# Redesigning a minibinder for 8-oxo-dGTP diphosphatase

The surface this binder covers runs across several strands of an 8-oxo-dGTP diphosphatase from Bdellovibrionota, reaching onto neighboring helices, loops and the C-terminal tail. It mixes hydrophobic side chains with charged ones. A 66-residue minibinder meets it with two helices and their adjoining loops.

Target sequence: MSVKFVSVVIPLKKQDLSWKAWVQLRREDGPLDGQYEFPGGKIESGETSFQAAARELKEEVAVEYAEEQFSLFQITRHDYSDRKVCLHFHLLEVKDEQSGWSRGQWCDLGDIPKHMLEANRPIVEKLKDYLEQEPNLGEWK

Starting binder: MTVNENVIRYLKVLIEDMKKGDYTVDELIQMGNLALNVVMRYRDYVDRKEVKKYLKKIEKLIKKAA

The predicted pose of the binder on its target:
């Protein structure tokens, strides 16, 4: 079983002194149906993980950001029963009001649904810790 | 955490994953290319001597599998 390299984006906005993340309800014919996830998809041949992040966000969420606006956060390996994935998580701070943002919702980080994809659940806890230490999300500096 | 510290942590995690051994040569090459892109993106903010050490480890892992 080959490993799929996946780029994942965690869109974040600060609202009322707290952070919200964008999540989507996954629909598939398979065991992961009905779980919440962050937008993302396969890194295509010749793409960087940042390029894939921008492309997938446009395709799934209907918003456009330059690849330079994404920060690499963490990679994880996760083996589901029917697939193996290597996930590259990126952060995107949303400060503007683009008209897209479709097929999902903004959720307070403290309220992220328990039905989040298994691979994504530990990332939420690490993100909370990171944001407590780094209140300005910007680029790594 | 500094940019350098974040990049080094990323490379360490990647190397440990590469060592677990169920990747094909083509998959290892892709992992190497993704790592190189991260390093080049943050090149002005990292300790290049330290980063080069980890890139060499990645290269050796790919060669060993080939």
């Amino acid at each position: 079983m080959s490993v799929k390299f996946v780029s994942v984006v965690i869109p974040l906005k600060k609202q009322d002194l707290s952070w919200k993340a964008w999540v989507q309800l996954r629909r598939e014919d398979g065991p992961l149906d009905g779980q919440y996830e962050f937008p993302g998809g396969k890194i295509e041949s010749g793409e960087t993980s940042f390029q894939a992040a921008a492309r997938e966000l446009k395709e799934e969420v209907a918003v456009e950001y330059a690849e330079e606006q994404f920060s690499l956060f963490q990679i994880t390996r996760h083996d589901y029963s029917d697939r193996k994935v290597c996930l590259h998580f990126h952060l995107l701070e949303v400060k503007d009001e683009q008209s897209g943002w479709s097929r999902g919702q903004w959720c307070d980080l403290g309220d992220i649904p328990k039905h989040m994809l298994e691979a994504n659940r530990p990332i939420v806890e690490k993100l909370k810790d990171y944001l407590e230490q780094e209140p300005n999300l910007g680029e790594w500096k | 955490m500094t940019v350098n510290e974040n990049v080094i942590r990323y490379l360490k995690v990647l190397i440990e994953d590469m060592k677990k051994g169920d990747y094909t040569v083509d998959e290892l090459i892709q992992m190497g290319n993704l790592a190189l892109n991260v390093v080049m993106r943050y090149r002005d903010y990292v300790d290049r001597k330290e980063v080069k050490k980890y890139l060499k480890k990645i290269e050796k892992l790919i060669k060993k599998a080939a």

Nothing here has been made or tested, so every structure and binding effect is a prediction. Each variant is built on the current lead, initially the starting binder, and compared with it. Substitutions are always in the binder, and the partners they touch belong to the target.

## Y10F/R41H

Y10, in the binder's first helix, rests against target L72 and I75. R41, in the second, lies on F50 and hydrogen-bonds to the backbone of E68 and F70. Which way does Y10F/R41H shift affinity?

Downward, the prediction says. F10 keeps both partners, while H41 touches F50 and E68 without the hydrogen bonds. Histidine may be too short to make them, though the missing hydroxyl at position 10 could also matter.

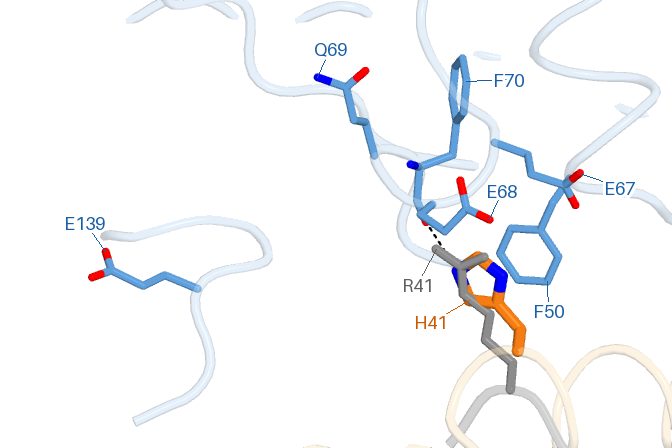
R41H beside target F50, E68 and F70, with the old side chain gray, the new one orange and target residues blue. Here and below, any dashes link polar atoms that lie close in one sampled model; the text follows the consensus of the predictions, so the two can differ.

## T2Y/Y10F/Y45K

Binder loop residues T2 and Y45 meet target K141, T2 only faintly, and Y10 covers L72 and I75. With T2Y/Y10F/Y45K, is binding tightened or loosened?

Loosened, by the look of the model. Y2 finds no lasting partner, K45 hydrogen-bonds to the K141 backbone, and F10 keeps only L72. Both weaker variants share Y10F, which suggests tyrosine suits this spot without proving it.

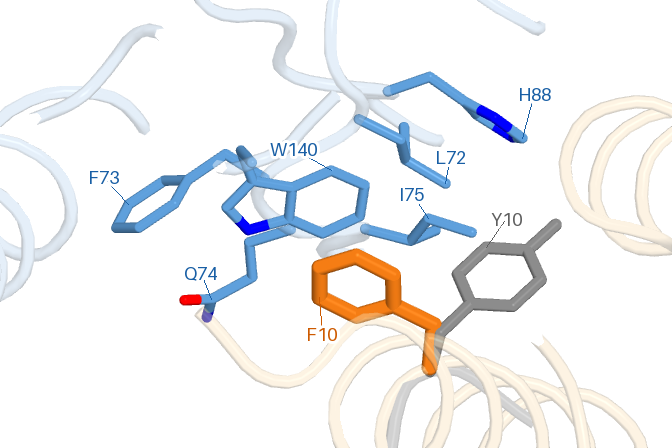
Y10F with target L72, I75 and H88.

## Y23F/R41E

Y23, in the loop between the binder's helices, touches target V3 and F5 and hydrogen-bonds to R77. R41 holds the E68 and F70 backbone. How does Y23F/R41E fare against the current lead?

It is predicted to fare far worse. F23 touches V3 and R77 but cannot hydrogen-bond. E41 trades its backbone bonds for one to Q51 and sits near E67, where repulsion between two carboxylates plausibly hurts.

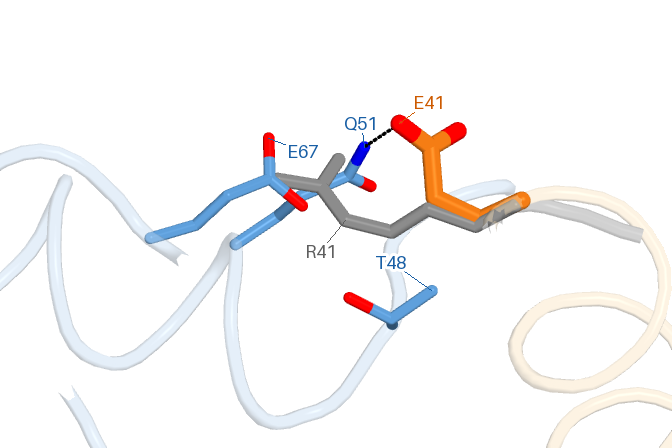
R41E near target T48, Q51 and E67, with the old binder laid onto the new pose.

## L34Q/R41P/Y42F

Along the binder's second helix, L34 nestles against target I43, T48 and H88, R41 against F50, and Y42 against W140. In which direction does L34Q/R41P/Y42F move affinity?

Sharply downward, as computed. The binder shifts, and none of the new residues keeps a stable contact. Glutamine is a polar replacement for a well-packed leucine, and proline disrupts helices, so either could be responsible.

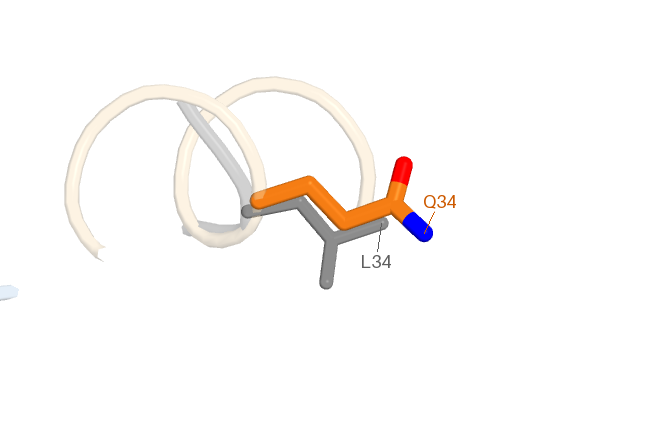
L34Q, with the old binder laid onto the new pose and no target residue close enough to draw.

## L14V/Y23F

L14, in the first helix, leans on target I75, while Y23 touches V3 and F5 and bonds to R77. Does L14V/Y23F tighten or loosen binding?

Seemingly neither, in the model. The shorter V14 only grazes I75, and F23 keeps just V3. The tyrosine's hydrogen bond looks dispensable, which points toward R41E as the cause of the earlier drop.

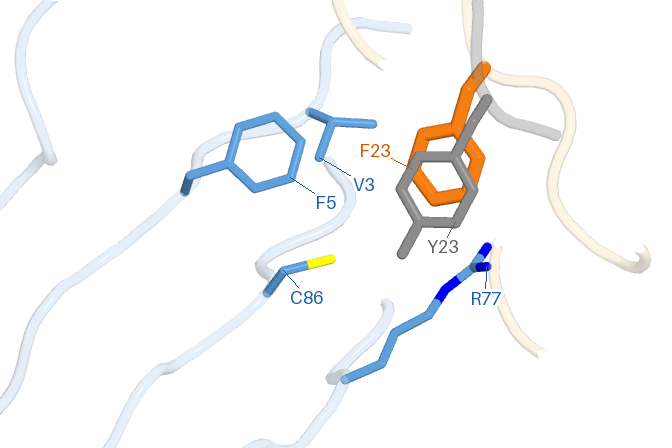
Y23F among target V3, F5, R77 and C86.

## R9Q/V13I

In the first helix, R9 has no regular partner and V13 touches target I75. How does R9Q/V13I compare with the current lead?

It is predicted to fare better, and becomes the lead. Q9 stays off the target and I13 still meets I75, so the contacts offer no clear explanation. Isoleucine's extra carbon may improve the fit, but glutamine could contribute too.

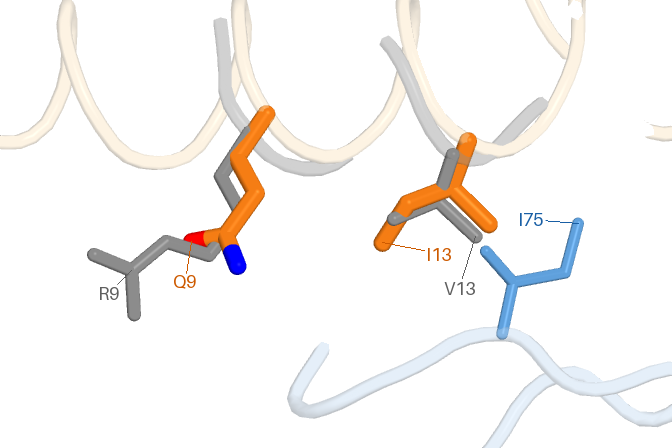
V13I and R9Q, with target I75.

## E27D/N37L

In the second helix, E27 lies on target F5 and hydrogen-bonds to the V3 backbone, and N37 touches T48. Where does E27D/N37L send affinity?

Steeply downward, by prediction. D27 keeps both partners and adds a bond to S2, and L37 still meets T48. Elsewhere, binder Y10 loses target H88 and binder L34 loses T48, but these small changes hardly explain so large a drop.

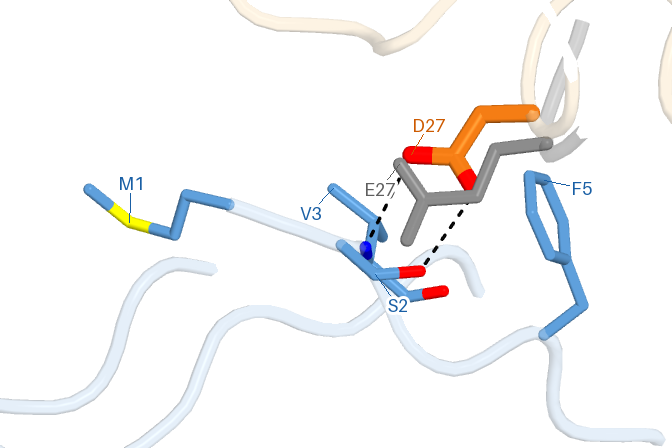
E27D beside target S2, V3 and F5.

## N6R/Q30R

N6, in the first helix, touches target W140, and Q30, in the second, touches F5. With N6R/Q30R, is the grip tighter or looser?

Tighter, by the look of the model, and both arginines are carried forward. R6 lies against F73, Y130 and W140 and hydrogen-bonds to the F73 backbone. R30 keeps F5 and bonds to the I43 backbone. Arginine's long stem can cover a ring while its tip reaches a carbonyl, which may help at either site.

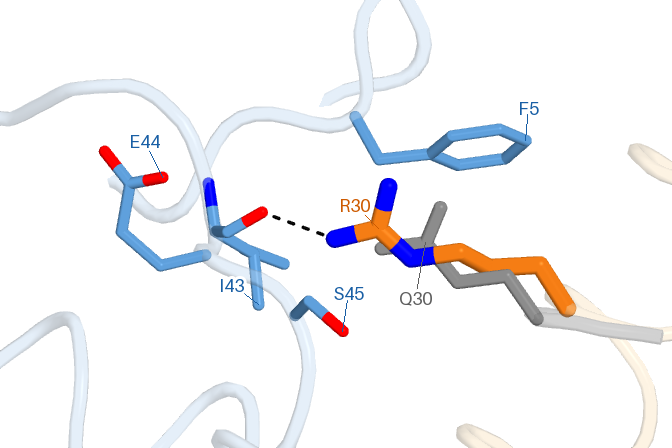
Q30R next to target F5 and I43.

## R6H/D22N

R6 contacts target F73, Y130 and W140, while D22, in the connecting loop, forms salt bridges with R77 and K84. How does R6H/D22N fare?

About equally, the calculation suggests. H6 retains only W140, and N22 loses both bridges, although the backbone of binder G21 now bonds to R77. The bridges may be worth little because water competes for such charges.

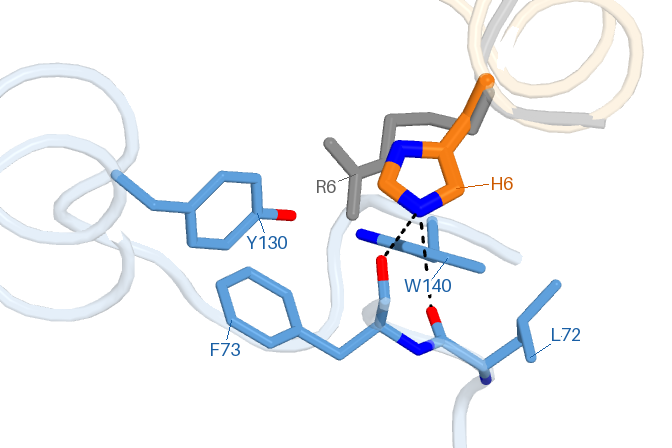
R6H with target F73, Y130 and W140.

## Y23F/R30E

Y23 touches target V3, F5 and R77, bonding to the last, and R30 links F5 with the I43 backbone. Which way does Y23F/R30E move affinity?

Neither way; predicted affinity is about unchanged. F23 settles against V3 and C86, and E30 keeps F5 without the backbone bond. Even reversing the charge is tolerated, so position 30 apparently does not need to be positive.

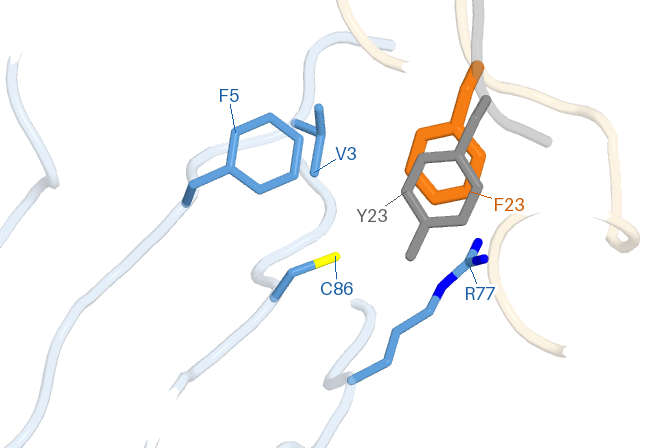
Y23F with target V3, F5, R77 and C86.

## R6E/L14M

R6 bonds to the target's F73 backbone amid aromatic rings, and L14 now only brushes I75. Is binding tightened or loosened by R6E/L14M?

Seemingly neither, as modelled. The binder shifts, E6 bonds to S71 while keeping W140, and M14 reaches I75. New contacts may offset lost ones, including the salt bridge from binder D22 to target R77.

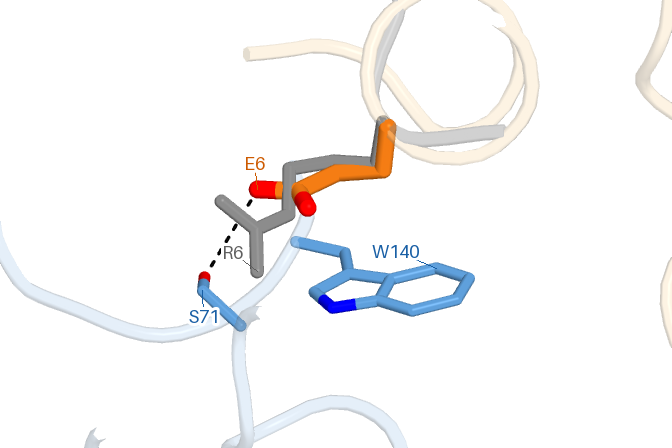
R6E near target S71 and W140, with the old binder laid onto the new pose.

## R6K/K12D/R30G

R6 and R30 bond to the target backbone at F73 and I43, while K12, in the first helix, has no consistent partner. How does R6K/K12D/R30G measure up?

It fares about equally in the prediction. Yet the binder adopts a different pose, with none of the three new residues in steady contact. The contacts do not explain the tie, which says little about the arginines' value in the lead's pose.

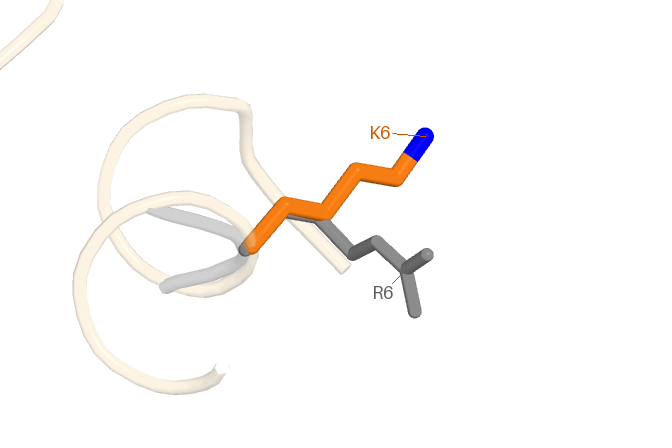
R6K, with the old binder laid onto the new pose and no target residue within drawing range.

## D22E/R30L/L34V

D22 pairs with target R77 and K84, R30 meets F5 and I43, and L34 sits among F5, I43 and H88. What does D22E/R30L/L34V do to affinity?

It likely drops a long way, according to the model. The binder docks differently, and all three positions lose their partners. Since positions 22 and 30 have tolerated other changes, suspicion falls on V34, which is shorter than leucine and less suited to a helix.

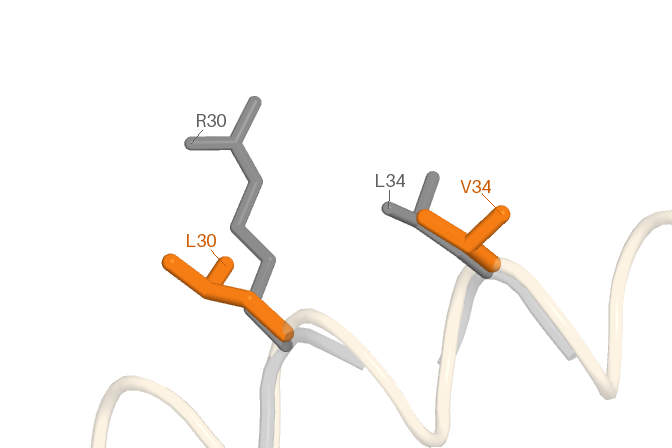
L34V and R30L, with the old binder laid onto the new pose and no target residue near enough to show.

## L34S/R41W/Y45W

L34 contacts target F5, I43 and H88, R41 contacts F50, E68 and F70, and Y45 skims K141. With L34S/R41W/Y45W, does binding tighten or loosen?

It loosens greatly, by the look of the prediction. In a different pose, S34 and W41 have no lasting contacts and W45 only skims K141. Serine gives up hydrophobic bulk and tryptophan lacks arginine's charged tip, so the second helix may have lost two anchors.

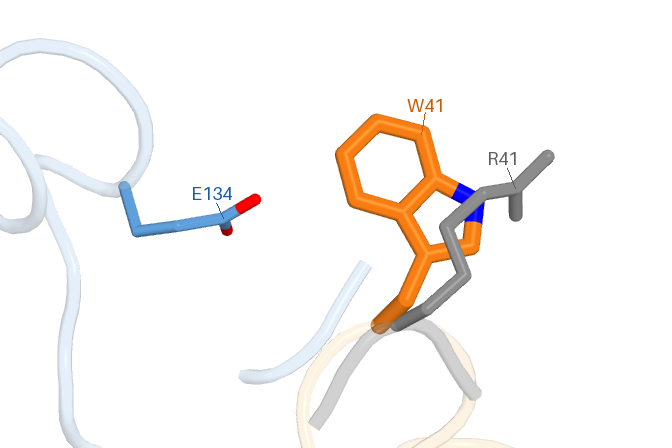
R41W near target E134, with the old binder laid onto the new pose.

## R6K/R41Y/Y45M

R6 bonds to the target backbone at F73 and R41 at E68 and F70, while Y45 lies just within reach of K141. How does R6K/R41Y/Y45M fare against the current lead?

Worse, as computed. The binder shifts, K6 bonds to S71 and the G138 backbone, Y41 bonds to E67, and M45 loses contact. Position 6 has been forgiving, so the likelier cost is a neutral tyrosine replacing arginine beside the target's glutamates.

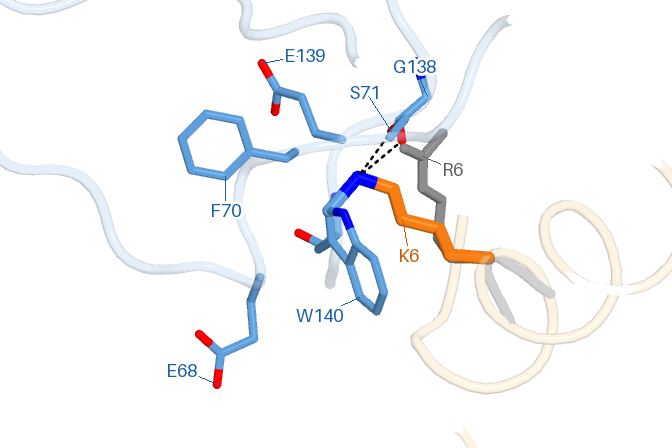
R6K among target S71, G138, E139 and W140, with the old binder laid onto the new pose.

## D22E/R30I

D22 bridges to target R77 and K84, and R30 touches F5 and bonds to I43. In which direction does D22E/R30I push affinity?

Neither; modelled affinity stays about level. E22 loses the bridges and lies near the like-charged D79, while I30 still covers F5. That tolerance strengthens the case against L34V in the earlier variant with D22E.

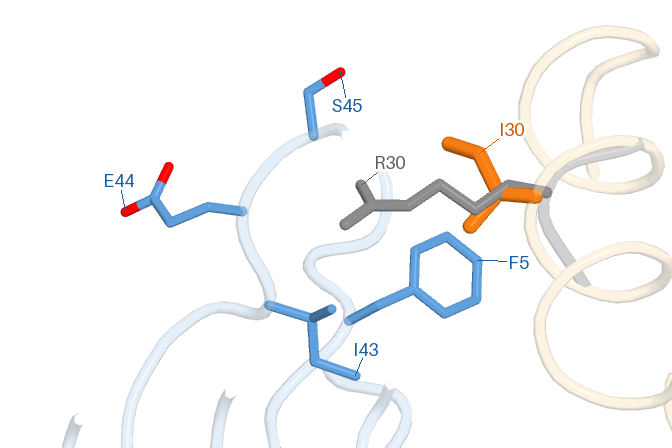
R30I beside target F5 and I43.

## V3S/N37S/R41L

Binder V3, early in the first helix, touches target W140. N37 touches T48, and R41 holds the E68 and F70 backbone. Does V3S/N37S/R41L tighten or loosen binding?

The model has it much looser. S3 bonds to the K141 backbone, S37 hardly reaches T48, and L41 lies against E67 with no way to hydrogen-bond. Losing R41 again accompanies a decline, although both serines also give up packing.

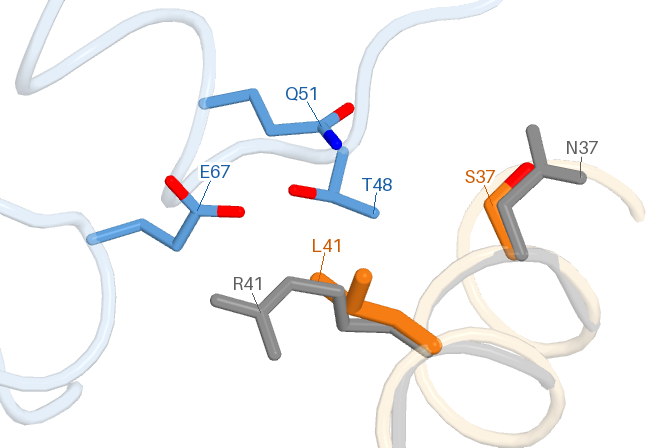
R41L and N37S near target T48, Q51 and E67, with the old binder laid onto the new pose.

## Y23F/N37L/Y42F

Y23 touches target V3 and F5 and bonds to R77, and N37 meets T48. Y42 lies against F50, L72 and W140 and bonds to the L72 backbone. How does Y23F/N37L/Y42F fare?

Better, the prediction says, making it the lead. The binder shifts, placing F23 against I75, R77 and C86, L37 against G46, and F42 against E67, E68 and W140. Binder Y10, I13 and L14 gain target F50, L72 and I75, respectively. Shedding polar groups may allow a snugger seat. Each substitution has also appeared in a much weaker variant, so context appears to matter and none earns the credit alone.

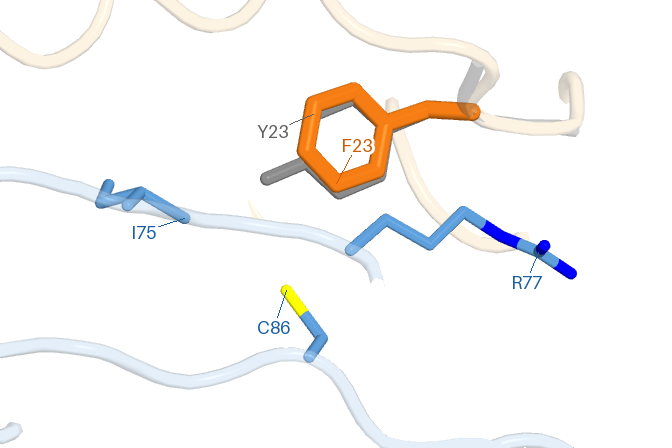
Y23F against target I75, R77 and C86, with the old binder laid onto the new pose.

## F23H/R30K

F23 rests on target I75, R77 and C86, and R30 covers F5 and bonds to the I43 backbone. Which way does F23H/R30K shift affinity?

Neither way, as computed, so the lead stays. The pose is different, and neither H23 nor K30 has a steady partner. The contacts leave this tie unexplained.

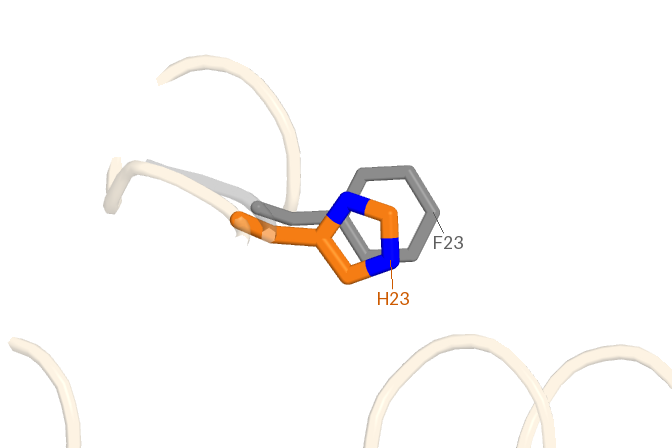
F23H, with the old binder laid onto the new pose and no target residue close enough to appear.

## The resulting design

The best design combines R9Q/V13I, N6R/Q30R and Y23F/N37L/Y42F. It is predicted to bind far better than the starting binder, with a confidently modelled interface.

Final binder: MTVNERVIQYLKILIEDMKKGDFTVDELIRMGNLALLVVMRFRDYVDRKEVKKYLKKIEKLIKKAA

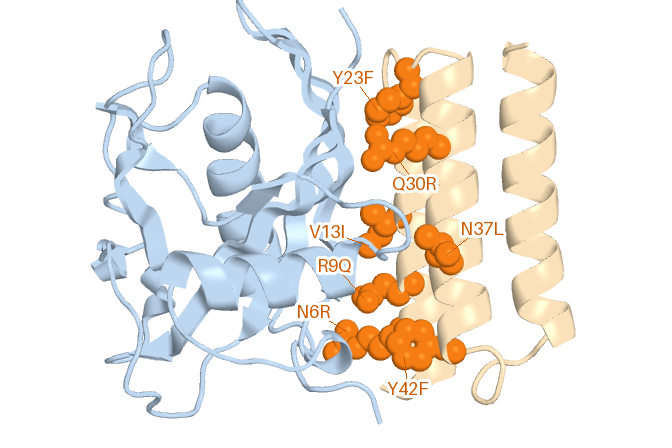
The final complex, with the target pale blue, the binder pale orange and side chains that differ from the start as orange spheres.

## What this target wants

The predictions favor hydrophobic coverage of the target's strands. Binder Y10 and I13 cover target L72, while L14, F23 and M31 gather around I75, and M31 and L34 cover F5. At the tail, binder V3, R6 and F42 meet target W140. Nonpolar L37 and F42 are favored in combination with F23.

The clearest preferences are leucine at binder position 34, against target F5 and I43, and arginine at 41, which ends up in a salt bridge with target E67. Every variant replacing either is predicted to bind more weakly, though always with other substitutions alongside. Tyrosine at 10 and glutamate at 27, which finally pairs with target R77, are worth keeping on thinner evidence.

Arginines at binder positions 6 and 30 help as a pair and reach the target backbone, but both positions accept alternatives, as do 14 and 22. The predictions argue mainly against a smaller or polar residue at 34, and against an acid, proline, ring or leucine in place of R41.